Engineer: The target is a sulfurtransferase from Thioalkalivibrio nitratireducens: MPSEMNEVLNPHSVTHDSDFKHAPSDWTREQAIQKARSEGLELTDEHWEVIRALQEFYDRHQDNVIRLRELHDALEERFHSRGGRKHLFDLLPGGPVAQGCRFAGLKAPSGSEQPAFGSVS

The starting minibinder is: QLSEEDIFELFEKVYEKFKKEYGEIYGFEKAGDDDDEYEMFMYFEKDNKEYNVYGELDFSDPEKPTLFIYINDKDYDDDDVIEEEEFDVYELLQ

In silico complex, binder last:
Amino acid sequence: MPSEMNEVLNPHSVTHDSDFKHAPSDWTREQAIQKARSEGLELTDEHWEVIRALQEFYDRHQDNVIRLRELHDALEERFHSRGGRKHLFDLLPGGPVAQGCRFAGLKAPSGSEQPAFGSVS
Amino acid sequence: QLSEEDIFELFEKVYEKFKKEYGEIYGFEKAGDDDDEYEMFMYFEKDNKEYNVYGELDFSDPEKPTLFIYINDKDYDDDDVIEEEEFDVYELLQ
Repeated sequence: MPSEMNEVLNPHSVTHDSDFKHAPSDWTREQAIQKARSEGLELTDEHWEVIRALQEFYDRHQDNVIRLRELHDALEERFHSRGGRKHLFDLLPGGPVAQGCRFAGLKAPSGSEQPAFGSVS
Repeated sequence: QLSEEDIFELFEKVYEKFKKEYGEIYGFEKAGDDDDEYEMFMYFEKDNKEYNVYGELDFSDPEKPTLFIYINDKDYDDDDVIEEEEFDVYELLQ
């Protein structure tokens, strides 16, 4: 628990938003909203759930290689009863991991920064 | 030898093959990692059933890189691969 108390005493998140305890230090809700709008999306409560899940996963695995399969599994588990992977793609048509990481301020697995259509350039 | 760019282009060709065969593909993501583990996911719906496609490359024989494709019916997601296919990468590139 000491790291969580340090986080409260030292503003780890720029927004100091208790709903985003695992956000990168330079991340803000406004950044996520603007990125989503540039990609044609309005963020809903479920989108924020995806963002939090990704931020938490990265914080807990910060010294590990993070694989696409692991992220999909973590997200599907949270949305299992709400349509699973199909619902995740409905929320994030450019890719739950690719778009989710961009909105969450995270670097997606290799091949990042590309839309979910998978174009390689 | 296959570059990361070639591998992702191969995954795009596999996506187009599935789109021609199954029609609507409602989800597609691909990536590699620092250990050269390249994988892809696709999702499609047919006859009101959802299907998951997982693909991964195997470089254990560098002269015969192989793409493994696994198709699962979502209704059987706890156990069974409905279809497994192996593709010689160089044959796919022809």

What does the site look like?

Analyst: The target offers nonpolar Leu68, Phe89 and Phe117 amid His72 and the basic Arg67, Arg69, Arg85 and Lys86. The binder meets them mainly with its sheet. All structures and binding verdicts here come from computation, not experiment. Each round edits the reference, the best binder so far.

Engineer: What does Tyr43Phe, in strand 2, do?

Analyst: It is predicted to be tolerated, and the reference stays. The ring still packs against target Arg85 and Phe89 but loses hydrogen bonds to His72 and Arg85, suggesting the hydroxyl is dispensable.

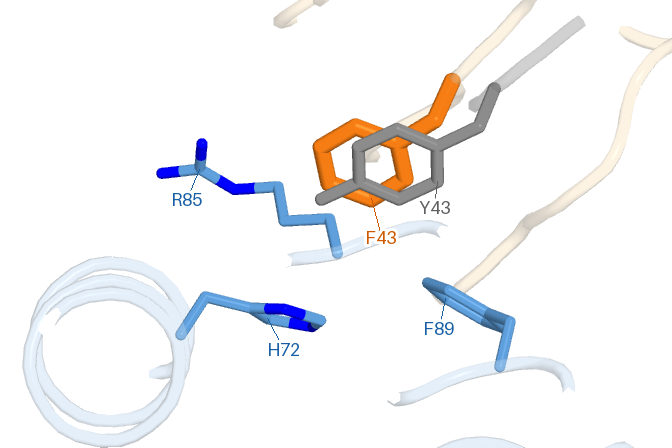
Tyr43Phe beside target His72, Arg85 and Phe89, with old side chains gray, new ones orange and target residues blue. These views use one predicted model apiece and draw its polar contacts as dashes; the text goes by what most predictions agree on, which may be fewer bonds.

Engineer: And Phe28Ile + Glu29Met + Glu39Tyr, across strands 1 and 2?

Analyst: Predicted binding weakens greatly, with no reliable placement of the binder. In the reference, Phe28 contacts target Phe117, Glu29 hydrogen-bonds to target His72 and the Val97 and Ala98 backbone, and Glu39 pairs with target Arg67. Losing the carboxylates may matter, but no edit is isolated.

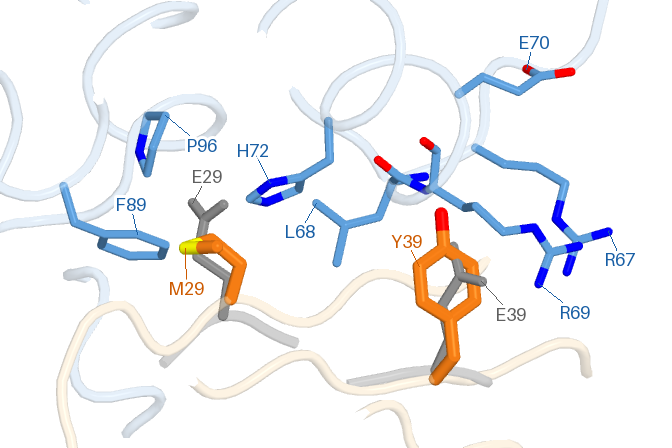
Glu29Met and Glu39Tyr overlaid on the earlier pose, near target Arg67, Leu68 and His72.

Engineer: What about Phe41Ser, in strand 2?

Analyst: It is predicted to be severely damaging, leaving the binding mode uncertain. Phe41 lies against target Leu68, Arg69 and His72, a surface that small, polar serine probably cannot cover.

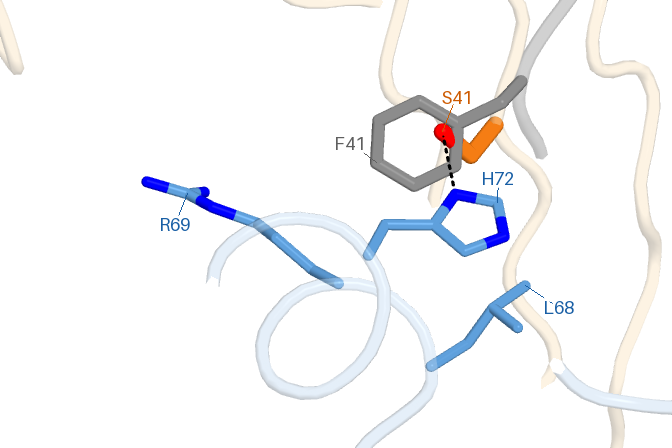
Phe41Ser with target Leu68, Arg69 and His72.

Engineer: How does Tyr43Leu fare?

Analyst: It is predicted to strengthen binding and becomes the reference. Leucine gives up tyrosine's hydrogen bonds but packs against target Arg85, Lys86 and Phe89. The binder shifts, shedding contacts from its Glu4, Phe8 and Asp33. Since phenylalanine brings no gain, leucine's smaller, branched shape probably matters more than hydroxyl removal.

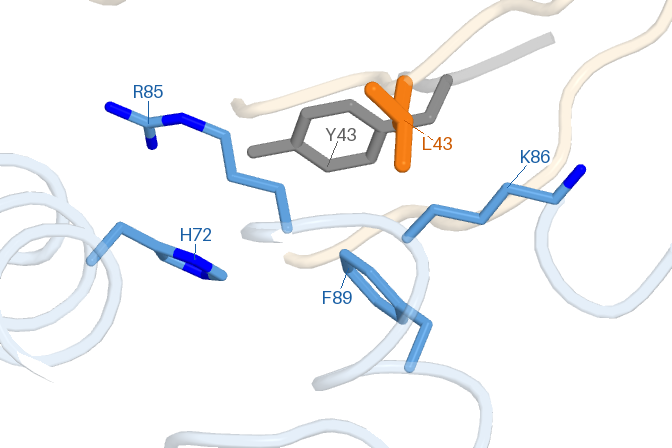
Tyr43Leu among target His72, Arg85, Lys86 and Phe89.

Engineer: Tyr26Asn, in strand 1?

Analyst: Predicted binding is about unchanged, so Tyr26 stays. Tyrosine packs on target Lys86, Phe89 and Asp90 and hydrogen-bonds to Asp90, while asparagine only grazes Phe89. The shifted binder loses its Glu45 salt bridge but gains contacts through its Phe8, Asp33 and Glu37, which may compensate.

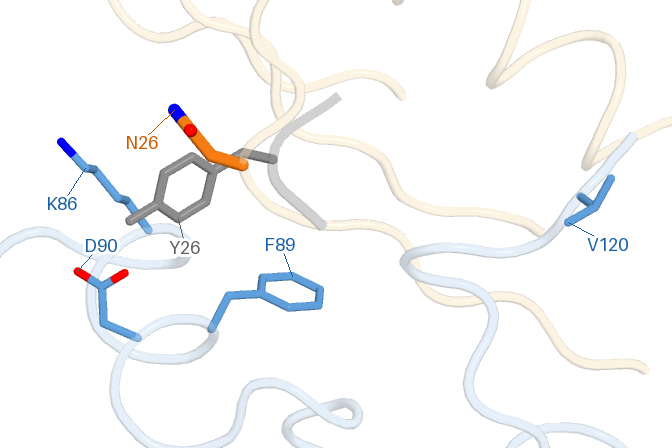
Tyr26Asn near target Lys86, Phe89 and Asp90.

Engineer: And Phe28Tyr, on the same strand?

Analyst: It is predicted to be neutral and is not adopted. Either ring merely brushes target Phe89. Binder Glu50 gains a salt bridge to target Lys86 as the pose moves, without evident benefit.

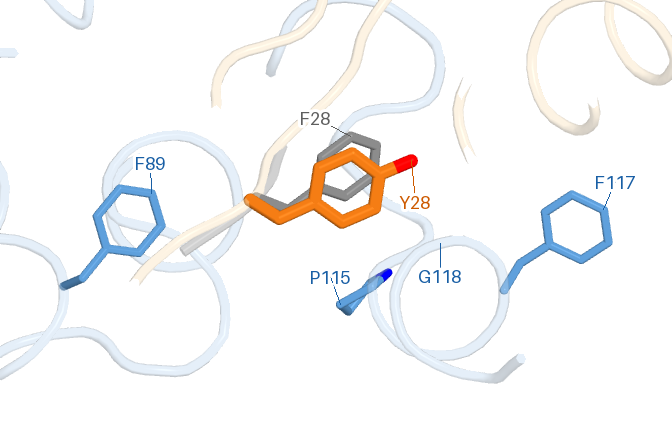
Phe28Tyr near target Phe89 and Phe117.

Engineer: What of Glu24Lys + Ile25Gln + Tyr54Lys, in strands 1 and 3?

Analyst: The variant is predicted to bind worse. Binder positions 24 and 25 make little contact before or after. Tyr54 rests on target Arg69, and lysine loses that contact. Lost packing and added positive charge facing a basic site are plausible, unseparated causes.

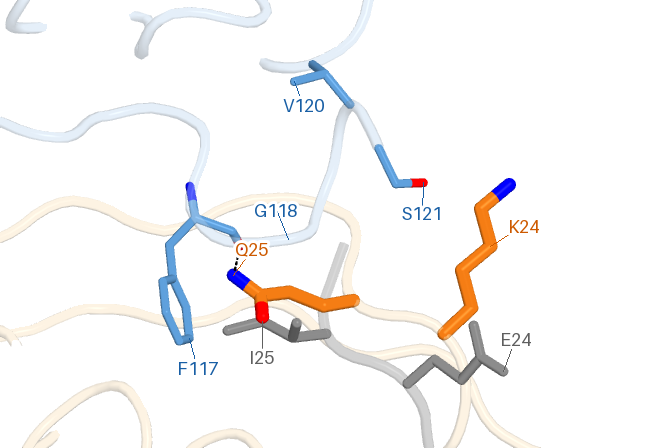
Ile25Gln and Glu24Lys with target Phe117, Gly118, Val120 and Ser121.

Engineer: Glu39Asp + Leu43Met + Glu45Ala, all in strand 2?

Analyst: The modelled interface deteriorates sharply. The shorter aspartate loses Glu39's salt bridge to target Arg67 and its hydrogen bonds to the Leu68 and Arg69 backbone. Methionine keeps only target Arg85 of leucine's partners, and alanine drops the salt bridge to target Lys86. Each loss could contribute.

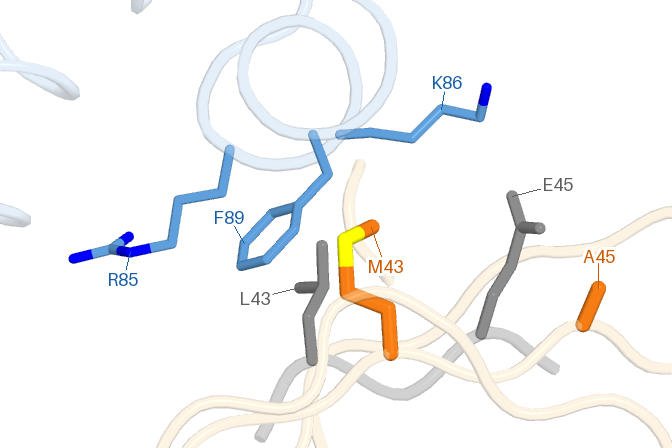
Leu43Met and Glu45Ala beside target Arg85, Lys86 and Phe89.

Engineer: What happens with Glu29Arg?

Analyst: It is predicted to impair binding drastically, and no dependable pose emerges. Glu29 nestles among target Leu68, His72, Phe89 and Pro96, hydrogen-bonding to His72 and the Val97 and Ala98 backbone. Backbone NH groups suit an acceptor, so a bulkier, positive donor probably fits badly.

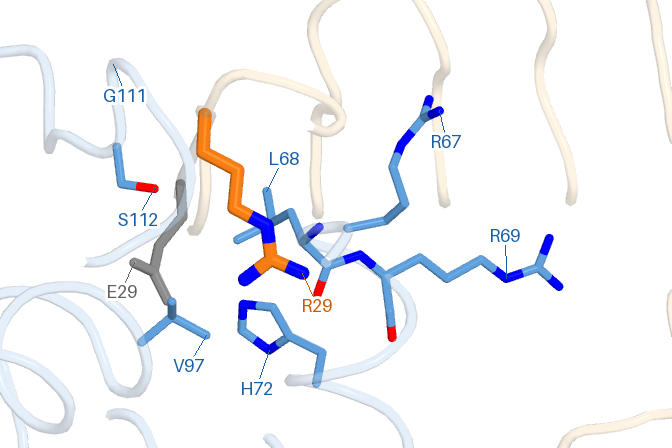
Glu29Arg overlaid on the earlier pose, near target Leu68, His72 and Val97.

Engineer: And Glu24Lys + Leu43His + Tyr76Asp?

Analyst: Together they are predicted to weaken binding. Binder position 24 stays clear of the target. Histidine keeps leucine's partners but is more polar, while loop residue 76 loses its packing on target Glu76 and acquires a like charge. Binder Glu45 also loses its salt bridge, so the cause is ambiguous.

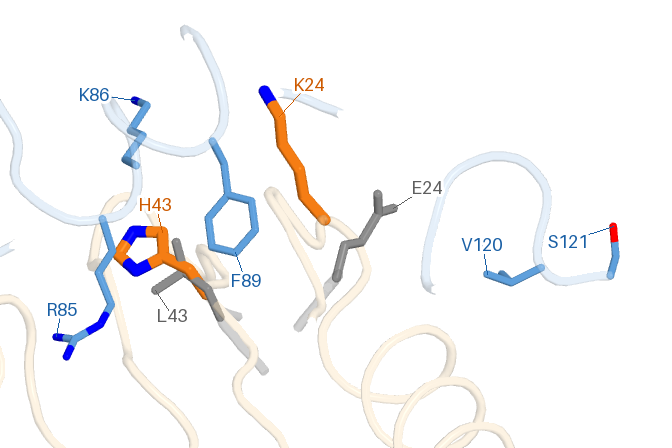
Leu43His and Glu24Lys with target Arg85, Lys86, Phe89 and Val120.

Engineer: How about Lys30Ala + Phe41Val + Lys74Ala?

Analyst: The modelled interface improves, making this the reference. Phe41 contacts target His72, Arg85 and Phe89; in the shifted pose, valine sits on Leu68 and His72. Unlike serine, it preserves a nonpolar surface. The alanines, in strand 1 and a loop, make only light contacts, though removing lysines may ease repulsion from the basic site. The credit belongs to the set.

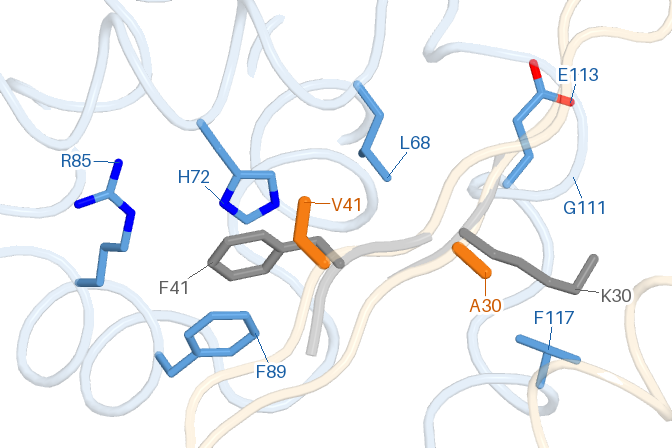
Phe41Val and Lys30Ala near target Leu68, His72, Phe89 and Phe117.

Engineer: Phe28Asn + Gly32Tyr + Glu50Asp, in strands 1 and 3?

Analyst: They are predicted to be tolerated, without displacing the reference. The binder gives up Phe28's packing on target Phe117, Gly32's backbone hydrogen bond to target Ser110 and most of Glu50's contact with target Lys86. Those contacts appear nonessential.

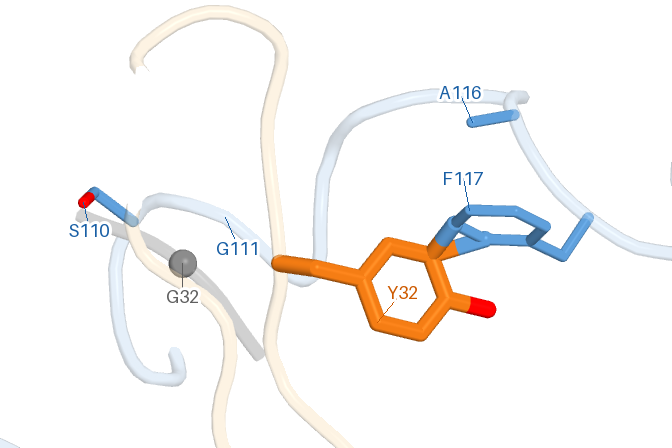
Gly32Tyr near target Ser110, Gly111 and Phe117.

Engineer: What does Phe11Leu do in helix 1?

Analyst: Predicted binding hardly moves, and Phe11 stays. Its ring only skims target Phe117, so leucine, with no lasting contact, forfeits little.

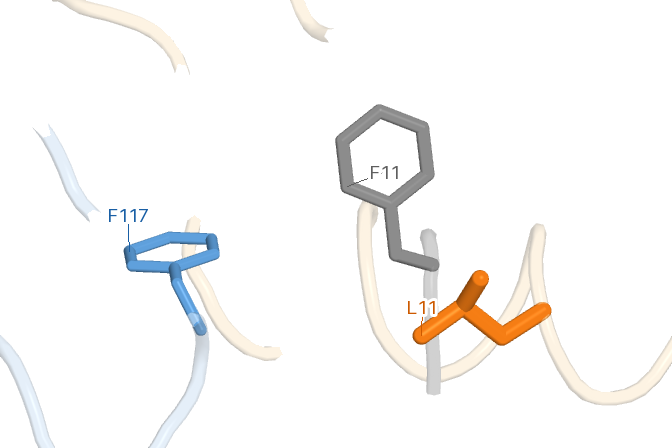
Phe11Leu with target Phe117.

Engineer: And Glu29Tyr + Glu39Ile + Leu43Pro?

Analyst: They are predicted to be highly damaging, with no settled binding mode. Both carboxylates that bond to the target backbone disappear. Proline replaces a leucine resting on target Arg85 and Lys86 and, lacking a backbone NH, may also disrupt the strand.

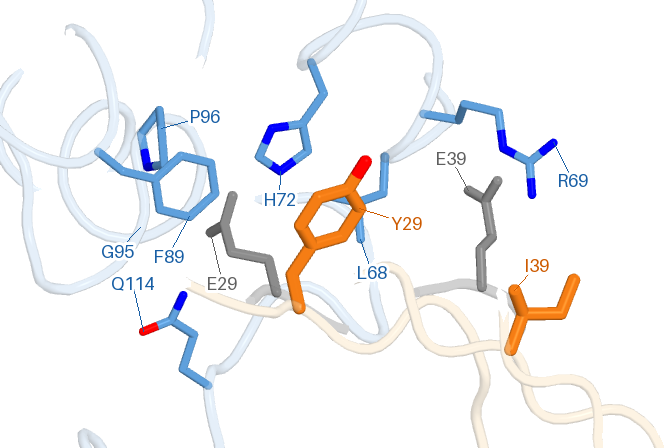
Glu29Tyr and Glu39Ile overlaid on the earlier pose, near target Leu68, Arg69 and His72.

Engineer: What about Ala31Pro + Asp33Gln + Tyr54Phe?

Analyst: This variant is predicted to bind much worse. Proline keeps Ala31's contact with target Leu68 but trades Pro109 and Ser112 for Ser110. Binder position 33 remains marginal, and phenylalanine retains target Arg69 while adding Arg85. These modest changes do not explain the drop, though proline might strain strand 1.

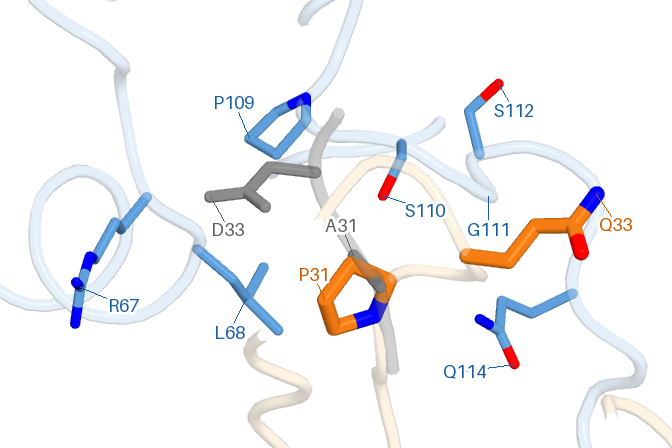
Ala31Pro and Asp33Gln near target Arg67, Leu68, Pro109 and Ser110.

Engineer: Gly27Phe, in strand 1?

Analyst: It is predicted to weaken binding greatly. Glycine scarcely reaches target Phe89, whereas the ring packs on His72, Arg85 and Phe89. Despite the extra contacts, it may crowd a patch already served by binder Val41 and Leu43.

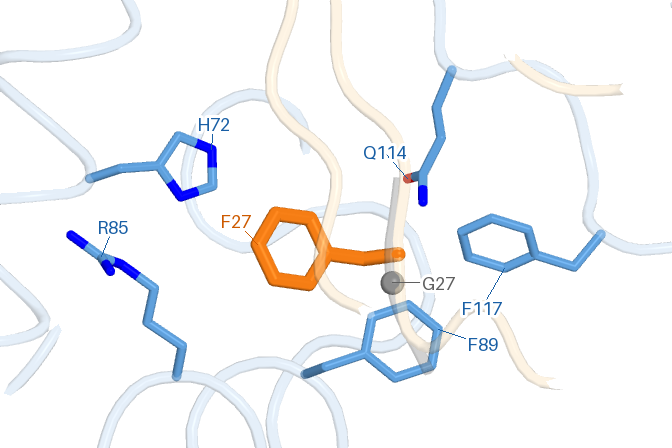
Gly27Phe beside target His72, Arg85 and Phe89.

Engineer: And Phe8Tyr + Phe28Ser + Asp77Arg?

Analyst: The combination is predicted to be advantageous and becomes the reference. In helix 1, Tyr8 keeps target Phe117 but leaves Gly111. Ser28 retains only a trace of the old ring's contact with target Phe117, and loop residue Arg77 newly brushes target His80. Binder Glu29 gains packing on target His72, which may help, but the contacts single out no edit.

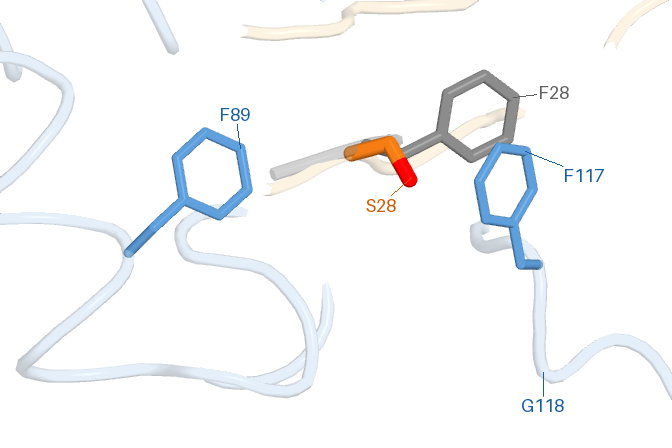
Phe28Ser near target Phe89, Phe117 and Gly118.

Engineer: Which design is best overall?

Analyst: That one, carrying Phe8Tyr + Phe28Ser + Lys30Ala + Phe41Val + Tyr43Leu + Lys74Ala + Asp77Arg. It is predicted to bind far better than the start, with a confidently modelled interface.

Its sequence is: QLSEEDIYELFEKVYEKFKKEYGEIYGSEAAGDDDDEYEMVMLFEKDNKEYNVYGELDFSDPEKPTLFIYINDADYRDDDVIEEEEFDVYELLQ

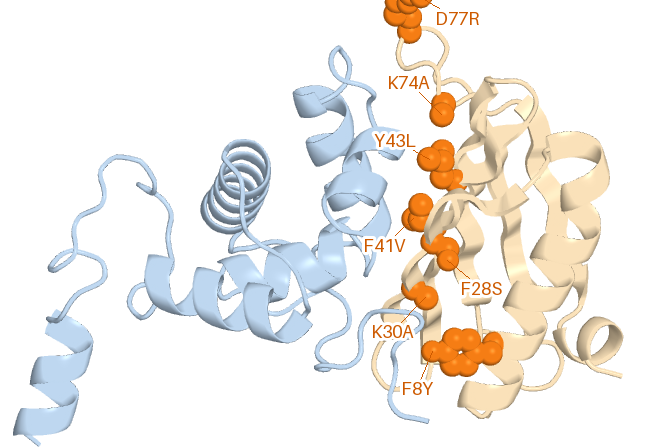
The final complex, with the target pale blue, the binder pale orange and side chains that differ from the start as orange spheres.

Engineer: So what does this target want from a binder?

Analyst: The predictions favor glutamate at binder position 29, bonding to target His72 and the Val97 and Ala98 backbone. They also favor Glu39 against target Arg67 and the adjoining backbone, though it changes only alongside other edits. Compact nonpolar side chains suit the sheet: Val41 over target Leu68 and His72, and Leu43 over Arg85, Lys86 and Phe89. Around these, binder Glu45 and Glu56 pair with target Lys86 and Arg67, Tyr54 rests on target Arg69, and Tyr8 and Phe11 cover target Phe117. Binder positions 11, 26 and 28 appear forgiving. The predictions argue against arginine at 29, serine at 41, a bulky ring at 27 and, less certainly, proline in the contacting strands.